Mutating an antibody Fv against a LAGLIDADG homing endonuclease domain

The target is a homing endonuclease LAGLIDADG domain-containing protein from unclassified Euryarchaeota, possibly just one domain of it: MRSMTRKSMMGLVREGTRKVRGPGYIVTWDVNSRDQTMTNRVRYFMFGNGARSPDDGLPRVGFVWKEGVRYVAQSTLFVKPHRLAEVRRFLTENGIDHDLDPVVFT

The starting Fv, with heavy and light chains each numbered sequentially: VH: QVQLVQSGAEVKKTGSSVKVSCKASGYYVGYYFFHWVRQAPGQALEWMGHFFPNFGDSKYNDKFKGRVTLTVDRSMSTAYMELSSLRSEDTAMYYCKTADGDNEYWGQGTMVTVSS VL: DIVMTQSPDSLAVSLGERATINCKSSQSLLSRRTKINDFTWYQQKPGQPPKLLIYWDLPGLSGVPDRFSGSGSGTDFTLTISSLQAEDVAVYYCQNPTPNGPTFGQGTKVEIK

Predicted structure:
């Protein structure tokens, strides 16, 4: 049986980012699940190396924990306009198909 | 503040190798690709390749055909570019580049001069 | 490889006048899904690294003076400097940032007439 820690982390991310609101973009991307290299790159970019924050260095923060980013669902983010550059650059430079939909989250 | 500081100028003989370092400060080197771009005197910019540090993934411009090796030492926050079998046409300014959000950060450049 | 071709190779413009630089890509850079072109302009002054000038998929997030504007779509792109200033003397490069290997145009040198 898989560890339930991973599911708890997704729930905590969604709760922690729920207050991100206003105008921005829904970003949705597609990765072939058989492409393990790309799946791992996306996981690392989005979530980082986990919740390790030792007192010896700055926390390694995945994109979903950054200010102005809201994790909505699997492969789906809401981002404020000032965060769009980072995620779009990552997706584009990796050749990852994605959609950008302007929205206002209330 | 993100800052990229490159190693000093190099003078090399044809057939040898050069290894240029790019030390990052104020930046976690695992977040994004490090790119290497070169520019021969009076010429256009030329992309050499990129490296994604977390998984050791790299992609190279086919023009260099196995002469380029990109690495990162995460503990020293330093990216490296090694170019082997140097030719006189490899004389150029070599830049490292990365990004954070909507900002790009470039190293100051490393002049590599190749002579026989 | 996507070939980026700029015109002209050099341009002399009087202070305060308009400068126009063209870039043509060998393939469309318009993303079908996002409807945004994957396209970039860089400015490079002598002895300096390139500086990101315009990133098309990020309107309004650029720290670029208002006199710089980008236009075009698909395969034809234009950089316009509406009123040339002395500090705008540089070489300008267009770039496709696509994952099959980013490529740069050959550059356009802008000088004061």
């Amino acid at each position: 049986m898989r560890s339930m820690t991973r599911k708890s982390m997704m729930g905590l991310v969604r709760e922690g980012t729920r207050k991100v609101r206003g105008p921005g973009y829904i970003v949705t991307w597609d990765v072939n699940s058989r492409d393990q290299t790309m799946t791992n790159r996306v996981r690392y970019f989005m979530f980082g190396n986990g919740a390790r924050s030792p007192d010896d260095g700055l926390p390694r923060v995945g994109f979903v924990w950054k200010e102005g980013v809201r994790y909505v669902a699997q492969s789906t983010l809401f981002v404020k306009p000032h965060r769009l550059a980072e995620v779009r650059r990552f997706l584009t430079e990796n050749g990852i198909d994605h959609d950008l939909d302007p929205v206002v989250f209330t | 503040q993100v800052q990229l500081v490159q190693s000093g100028a190099e003078v090399k003989k044809t057939g040898s190798s050069v290894k240029v370092s790019c030390k990052a400060s104020g930046y976690y080197v695992g977040y994004y690709f490090f790119h290497w771009v070169r520019q021969a005197p009076g010429q256009a910019l030329e992309w050499m390749g990129h490296f994604f540090p977390n998984f050791g993934d790299s992609k190279y411009n086919d023009k260099f055909k196995g002469r380029v090796t990109l690495t990162v030492d995460r503990s020293m926050s330093t990216a490296y570019m090694e170019l082997s079998s140097l030719r006189s046409e490899d004389t150029a300014m070599y830049y490292c580049k990365t990004a954070d959000g909507d900002n790009e950060y470039w190293g100051q450049g490393t002049m590599v001069t190749v002579s026989s | 490889d996507i070939v980026m071709t700029q015109s002209p190779d050099s341009l002399a413009v009087s202070l305060g006048e308009r400068a126009t630089i063209n870039c043509k890509s060998s393939q469309s850079l318009l993303s079908r899904r996002t409807k945004i072109n994957d396209f970039t302009w860089y400015q490079q002054k002598p002895g300096q690294p390139p500086k990101l000038l315009i990133y098309w998929d990020l309107p309004g997030l650029s720290g670029v003076p208002d006199r710089f504007s980008g236009s075009g779509s698909g395969t034809d792109f234009t950089l316009t400097i509406s009123s040339l200033q002395a500090e705008d003397v540089a070489v300008y490069y267009c770039q496709n940032p696509t994952p099959n290997g980013p490529t740069f145009g050959q550059g356009t040198k802008v000088e004061i007439k």

Every structure and binding effect here is a computed prediction, not a measurement.

1. Is heavy Y32D/light T98S predicted to be beneficial, detrimental or neutral? Detrimental, relative to the starting design, our first incumbent. Heavy Y32, in CDR-H1, lies against target R89 and E93 and hydrogen-bonds to both, while light T98 has no steady contact. The candidate cannot be placed reliably. Aspartate may be too short and too close to acidic E93, though neither mutation is tested alone.

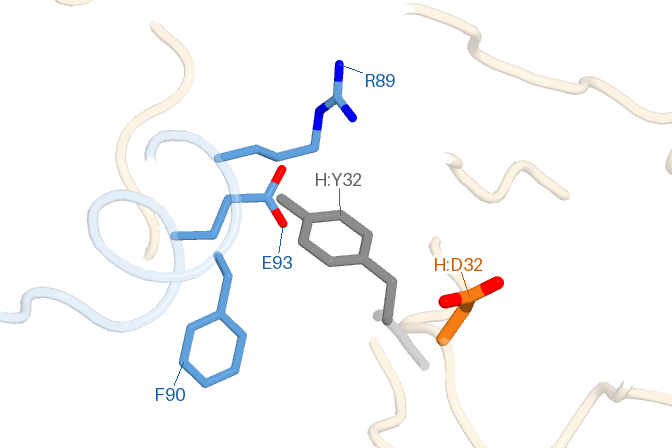
Heavy Y32D near target R89, F90 and E93, with the old side chain gray, the new one orange and target residues blue. Only one of the repeated predictions is pictured each time, with dashes for its possible hydrogen bonds; only those that persist from model to model count as bonds in the text.

2. Is heavy Y32R/N54F/F55Y with light D57N predicted to bind more strongly? No, more weakly. In the incumbent, heavy N54 and F55 in CDR-H2 meet target Y44, with F55 also covering N40 and R41, and light D57 forms a salt bridge with target R88. The candidate's position is uncertain, but neutralizing that aspartate and replacing heavy Y32 are plausible costs.

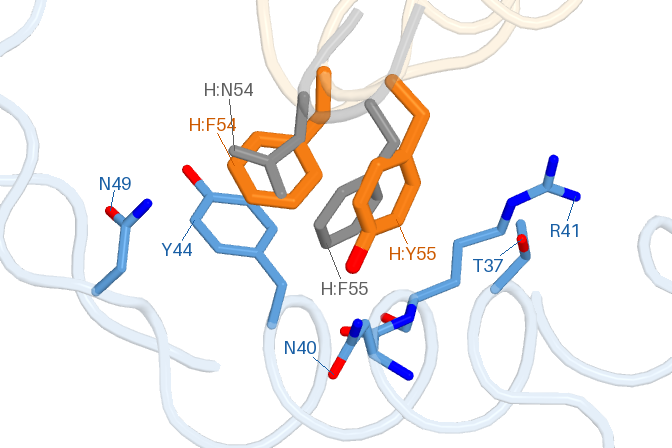
Heavy F55Y/N54F near target N40, R41 and Y44.

3. Would heavy Y28N/Y32D with light D57E/P97D be a favourable change? No, it is predicted to be unfavourable. Heavy Y28 rests on target R60, light P97 grazes target E93, and light D57E keeps its charge while lengthening. No dependable binding geometry emerges. Every candidate so far replaces heavy Y32, hinting that its ring matters.

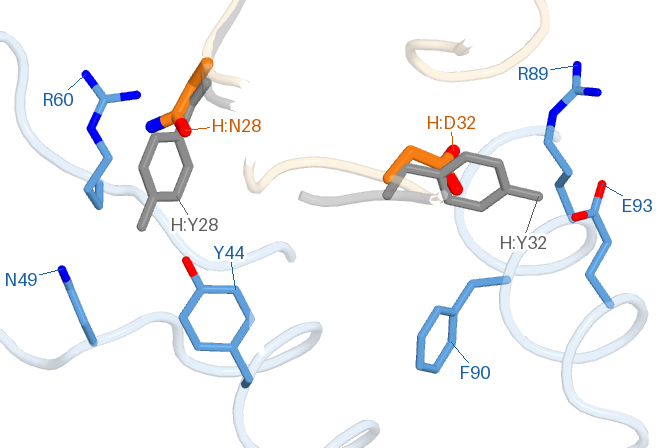
Heavy Y32D/Y28N, overlaid on the earlier design's pose, near target R60, R89 and E93.

4. Which label suits heavy Y28R/F33R/E104Y with light L61D? Detrimental, by prediction. Heavy F33 touches target N94, heavy E104 pairs with target R89, and light L61 has no regular partner. The candidate finds no convincing fit. Putting arginine beside target R60 while removing an acid from R89 probably suits this basic surface poorly.

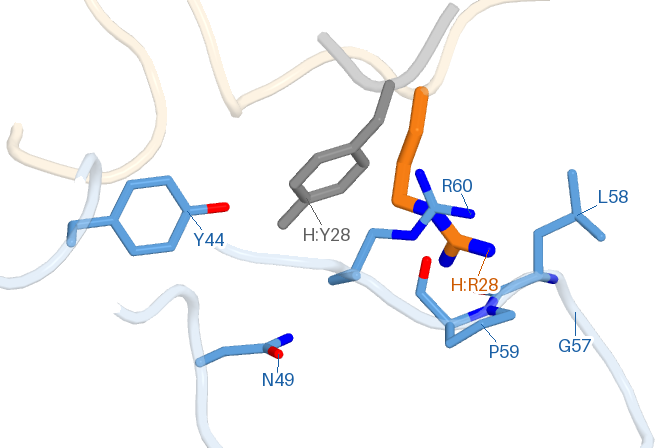
Heavy Y28R, overlaid on the earlier design's pose, near target Y44, P59 and R60.

5. Should heavy Y28D/V29F/F55D with light P99A bind more strongly? Yes, far more strongly in the prediction, and it becomes the incumbent. Heavy D28 adds a salt bridge to the contact with target R60. Heavy D55 exchanges aromatic packing for a salt bridge with target R41 and contact with T37. Heavy F29 makes no steady target contact, and light A99 meets target E93 as proline did. The new charge pairs plausibly outweigh losses elsewhere, including the heavy H35 hydrogen bond to target E93 and the heavy D100 bridge to target K66.

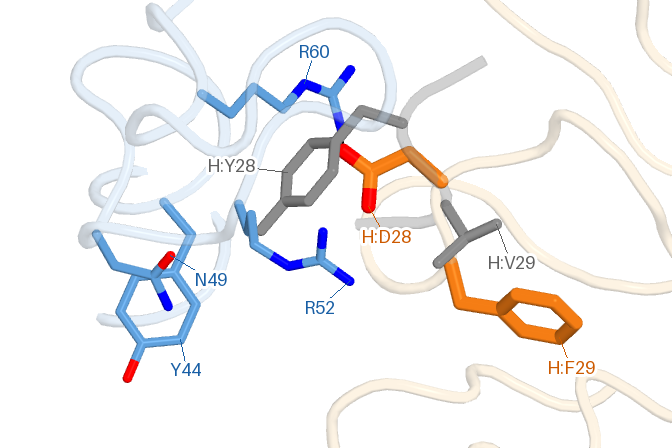
Heavy Y28D/V29F near target Y44, R52 and R60.

6. Could heavy D55I with light D38W/Y55F be favourable? No, the prediction is strongly unfavourable. Hydrophobic residues replace the acids pairing with target R41 and R88, and light Y55, a framework residue, loses the hydroxyl available to hydrogen-bond with target R89. The complex is too uncertain to read, but stripping these arginines of polar partners is a likely cause.

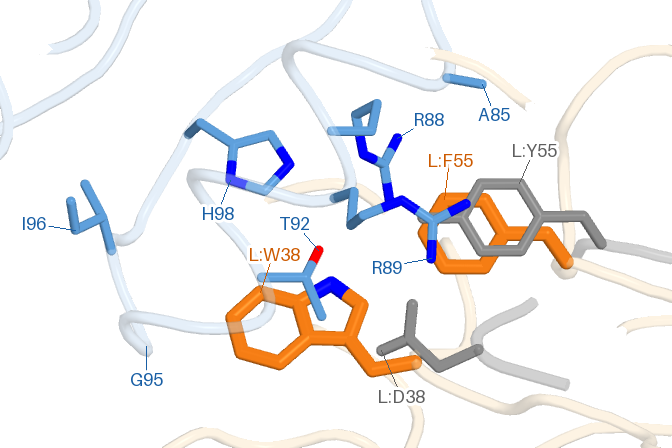
Light Y55F/D38W near target A85, R88 and R89.

7. Is heavy F52W/light T34I beneficial, detrimental or neutral? It is predicted to be severely detrimental. Heavy F52 leans on target R41, and light T34 in CDR-L1 nestles against target R88, H98 and L100. Both replacements are larger, so crowding is possible, but without a trustworthy structure the cause stays open.

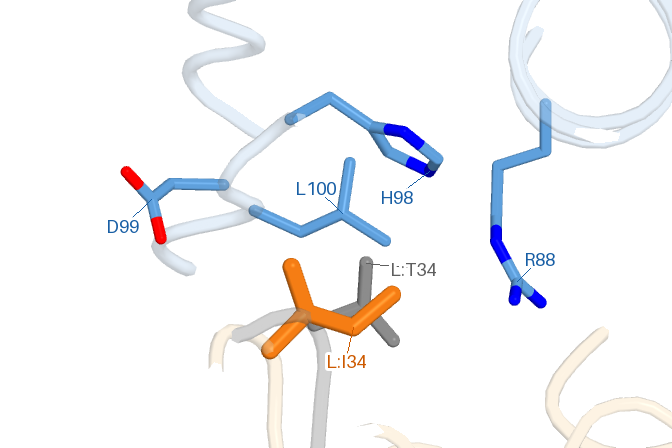
Light T34I near target R88, H98 and L100.

8. Does heavy Y31M/N54G with light Y55F/L58F strengthen predicted binding? No, it weakens it. Heavy M31 keeps target Y44 and F45 but misses R60, and heavy G54 gives up a faint touch on Y44. Light F55 stays against target R89 without the hydrogen bond, and the heavy D28 bridge to R60 disappears. Light F58 extends from target A85 to L84 and R88, apparently too little compensation for the polar losses.

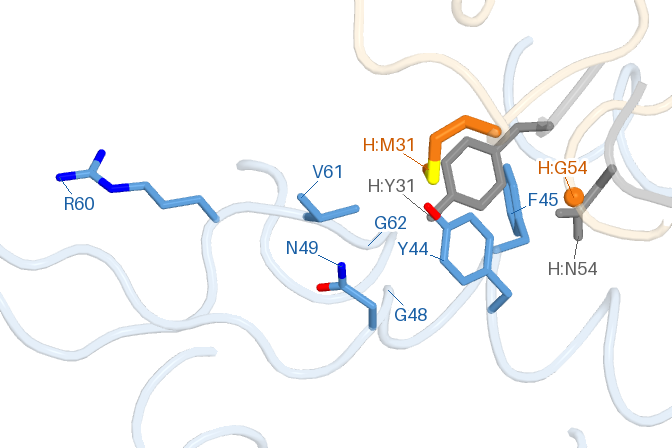
Heavy Y31M/N54G near target Y44, F45 and R60.

9. Is heavy F33L with light R33K/D38Y a favourable change? No, it is computed to be very unfavourable, with no settled placement. Heavy F33 had covered target E93 and N94, light R33 had bridged target D30, D97 and D99, and light D38 had paired with target R88. Lysine keeps the charge but may not span that acidic cluster like arginine, and tyrosine cannot form a salt bridge.

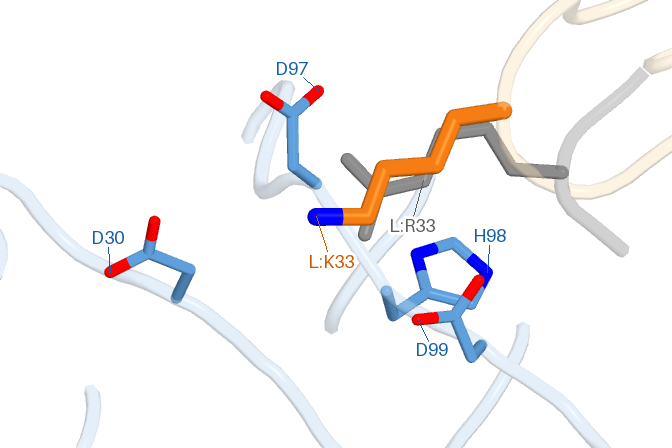
Light R33K near target D30, D97 and D99.

10. How would you label heavy D28E/G101R with light I36Y? Detrimental, in the model. Heavy E28 loses target R60 and only brushes Y44. Heavy R101 in CDR-H3 reaches target G62, K66 and E86, but glycine's backbone hydrogen bond to R89 is gone. Light Y36 keeps target L100 and trades R88 for Y25. Although light N37 and W56 gain backbone hydrogen bonds to R88, the lost arginine contacts seem to matter more.

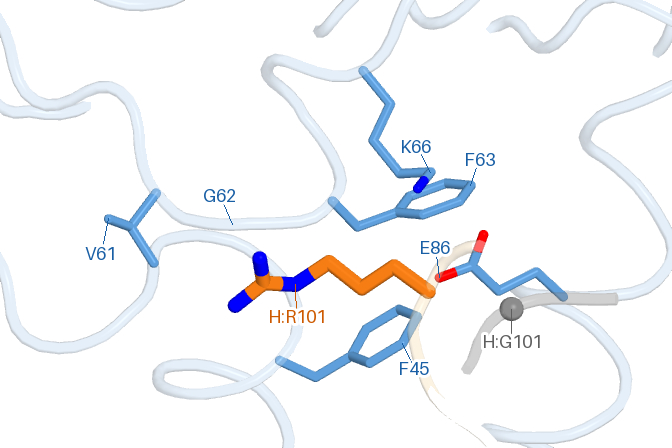
Heavy G101R near target G62, K66 and E86, with the old binder overlaid on the new pose.

11. Is heavy D28W with light R33L/A99S expected to bind more strongly? No, far more weakly. It removes the charges facing target R60 and the target's aspartate cluster, and puts a hydroxyl near target E93. No credible arrangement results. Losing complementary charge on both chains is the simplest interpretation.

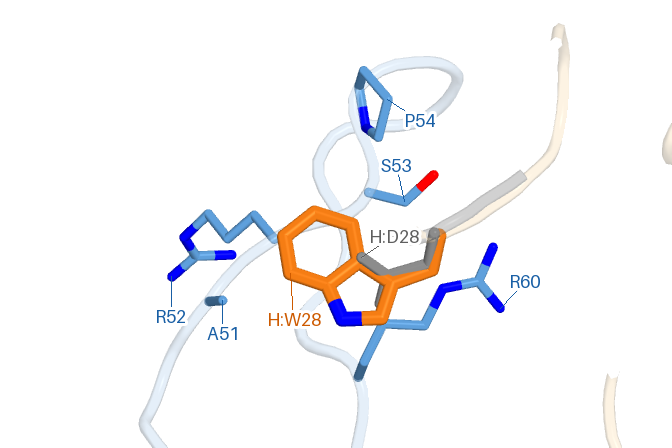
Heavy D28W near target R52, P54 and R60.

12. Would you call heavy Y31L/E104R with light I36Y favourable? No, the prediction is unfavourable, and the binder shifts. Heavy L31 holds target Y44 and F45 but not R60, heavy R104 has no steady partner where glutamate paired with target R89, and light Y36 keeps target L100 but loses R88. Heavy D28 moves from R60 to Y44, and heavy G101 loses its hydrogen bond to R89. Repulsion between heavy R104 and target R89 may drive the shift.

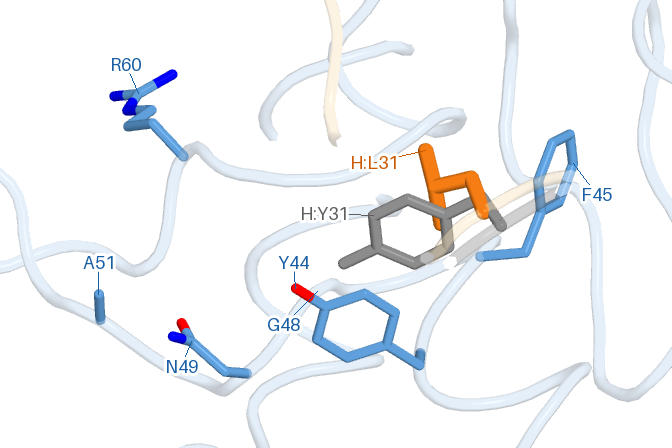
Heavy Y31L near target Y44, F45 and R60.

13. Beneficial, detrimental or neutral: heavy Y32R/D55N with light Y55K? Strongly detrimental, as predicted binding goes. The two tyrosines both lie against target R89, and heavy D55 pairs with target R41. The candidate's orientation is unresolved, but adding positive charges near one arginine while neutralizing the partner of another probably hurts.

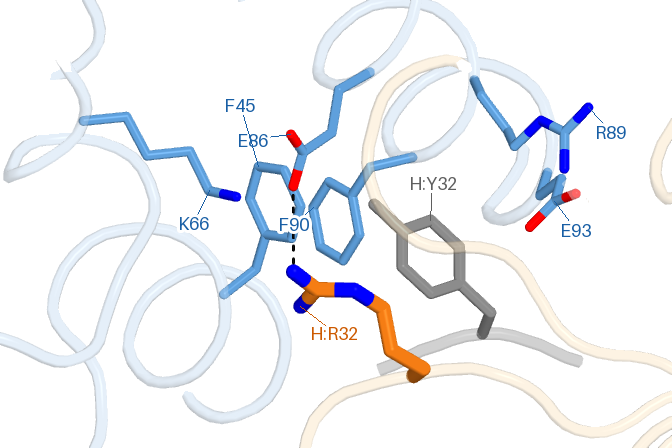
Heavy Y32R near target E86, R89 and F90.

14. Does heavy D28Y/D55F with light A99P bind more strongly in the model? No, more weakly. These reversions leave only heavy V29F from candidate 5. Heavy Y28 lies against target S53, P54 and R60, heavy F55 regains target N40, R41 and Y44, and light P99 still meets target E93. The reverted trio therefore matters as a group, probably because salt bridges serve these arginines better than broader aromatic packing.

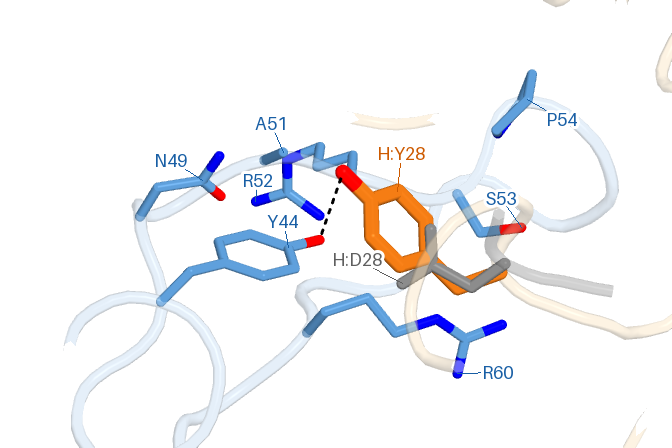
Heavy D28Y near target S53, P54 and R60.

15. Could you say whether heavy N54A/D100Y with light I36L is favourable? Yes, it is predicted to be, and it becomes the incumbent. Heavy A54 drops a marginal contact with target Y44, and heavy Y100 skims target R89 where aspartate had no steady partner. Light L36 leaves target L100 but stays on R88, gaining a backbone hydrogen bond to it, as do light N37 and W56. Better seating around R88 may offset the lost heavy E104 bridge to R89, although the latter two bonds also appear in the weaker candidate 10.

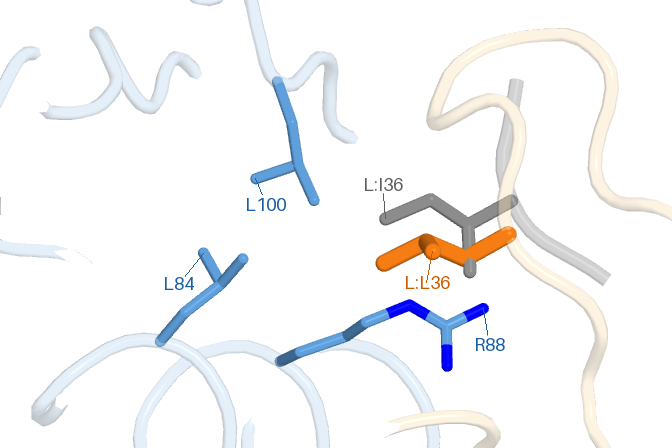
Light I36L near target L84, R88 and L100.

16. What label does heavy Y31W/light L58M earn? Beneficial, by prediction, making it the incumbent. Heavy W31 spreads from target Y44 onto N40 and R41. Light M58 in CDR-L2 adds target P81 to L84 and A85, and light L36 now reaches L84 too. A broad ring and a flexible hydrophobic chain plausibly cover these helical surfaces better, despite light R33 losing target D30 and light L36 losing its backbone hydrogen bond.

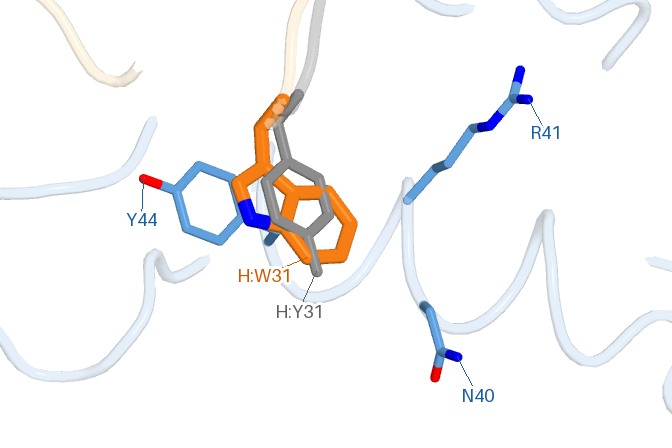
Heavy Y31W near target N40, R41 and Y44.

17. Is heavy Y100H with light D38T/Y55V predicted to bind more strongly? No, more weakly. Heavy H100 loses tyrosine's slight contact with target R89. Light T38 only grazes target R88, without a salt bridge, and light V55 scarcely reaches R89, without a hydrogen bond. Heavy N103 gains a backbone hydrogen bond to R89 and light R33 recovers target D30, but these seem not to replace the lost interactions.

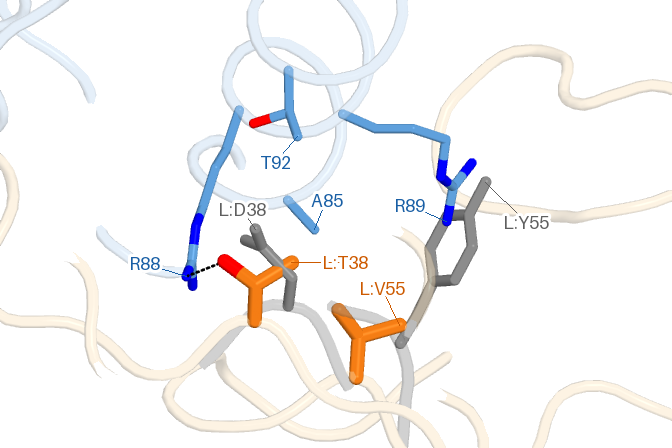
Light D38T/Y55V near target A85, R88 and R89.

Candidate 16 is the best overall, carrying heavy Y28D/V29F/Y31W/N54A/F55D/D100Y and light I36L/L58M/P99A. It is predicted to bind far better than the start, with moderate confidence in its interface.

Its sequence: VH: QVQLVQSGAEVKKTGSSVKVSCKASGYDFGWYFFHWVRQAPGQALEWMGHFFPADGDSKYNDKFKGRVTLTVDRSMSTAYMELSSLRSEDTAMYYCKTAYGDNEYWGQGTMVTVSS VL: DIVMTQSPDSLAVSLGERATINCKSSQSLLSRRTKLNDFTWYQQKPGQPPKLLIYWDMPGLSGVPDRFSGSGSGTDFTLTISSLQAEDVAVYYCQNPTANGPTFGQGTKVEIK

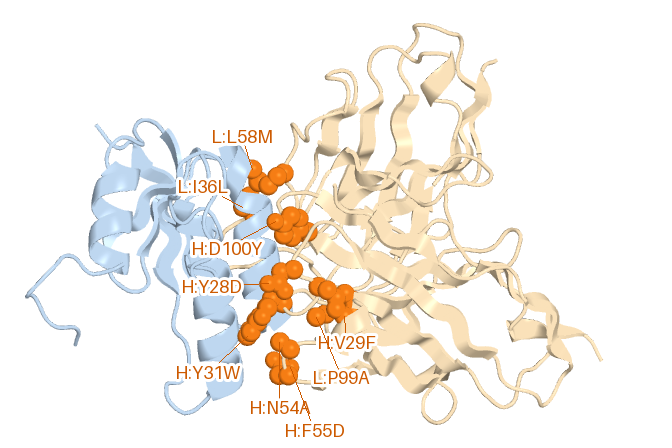
The final complex, with the target pale blue, the binder pale orange and side chains that differ from the start as orange spheres.

What does this target want from a binder? The predictions favor polar partners for its arginines: acids at heavy 55 and 57 for target R41, acidic light D38 for target R88, and light Y55 and the heavy G101 backbone for target R89. Light R33 supplies the opposite charge for target D97 and D99. Aspartate is also favored at heavy 28, though it ends up hydrogen-bonding to target Y44 rather than pairing with R60.

Around these, the predictions favor a large aromatic at heavy 31 against target N40, R41 and Y44, phenylalanines at heavy 33 and 52, and nonaromatic hydrophobic side chains at light 36 and 58 around target L84. They disfavor adding positive charge near the target's arginines, replacing heavy Y32 with a charged residue, and giving up light R33, D38 or Y55. Since mutations always come in groups, each preference is an inference.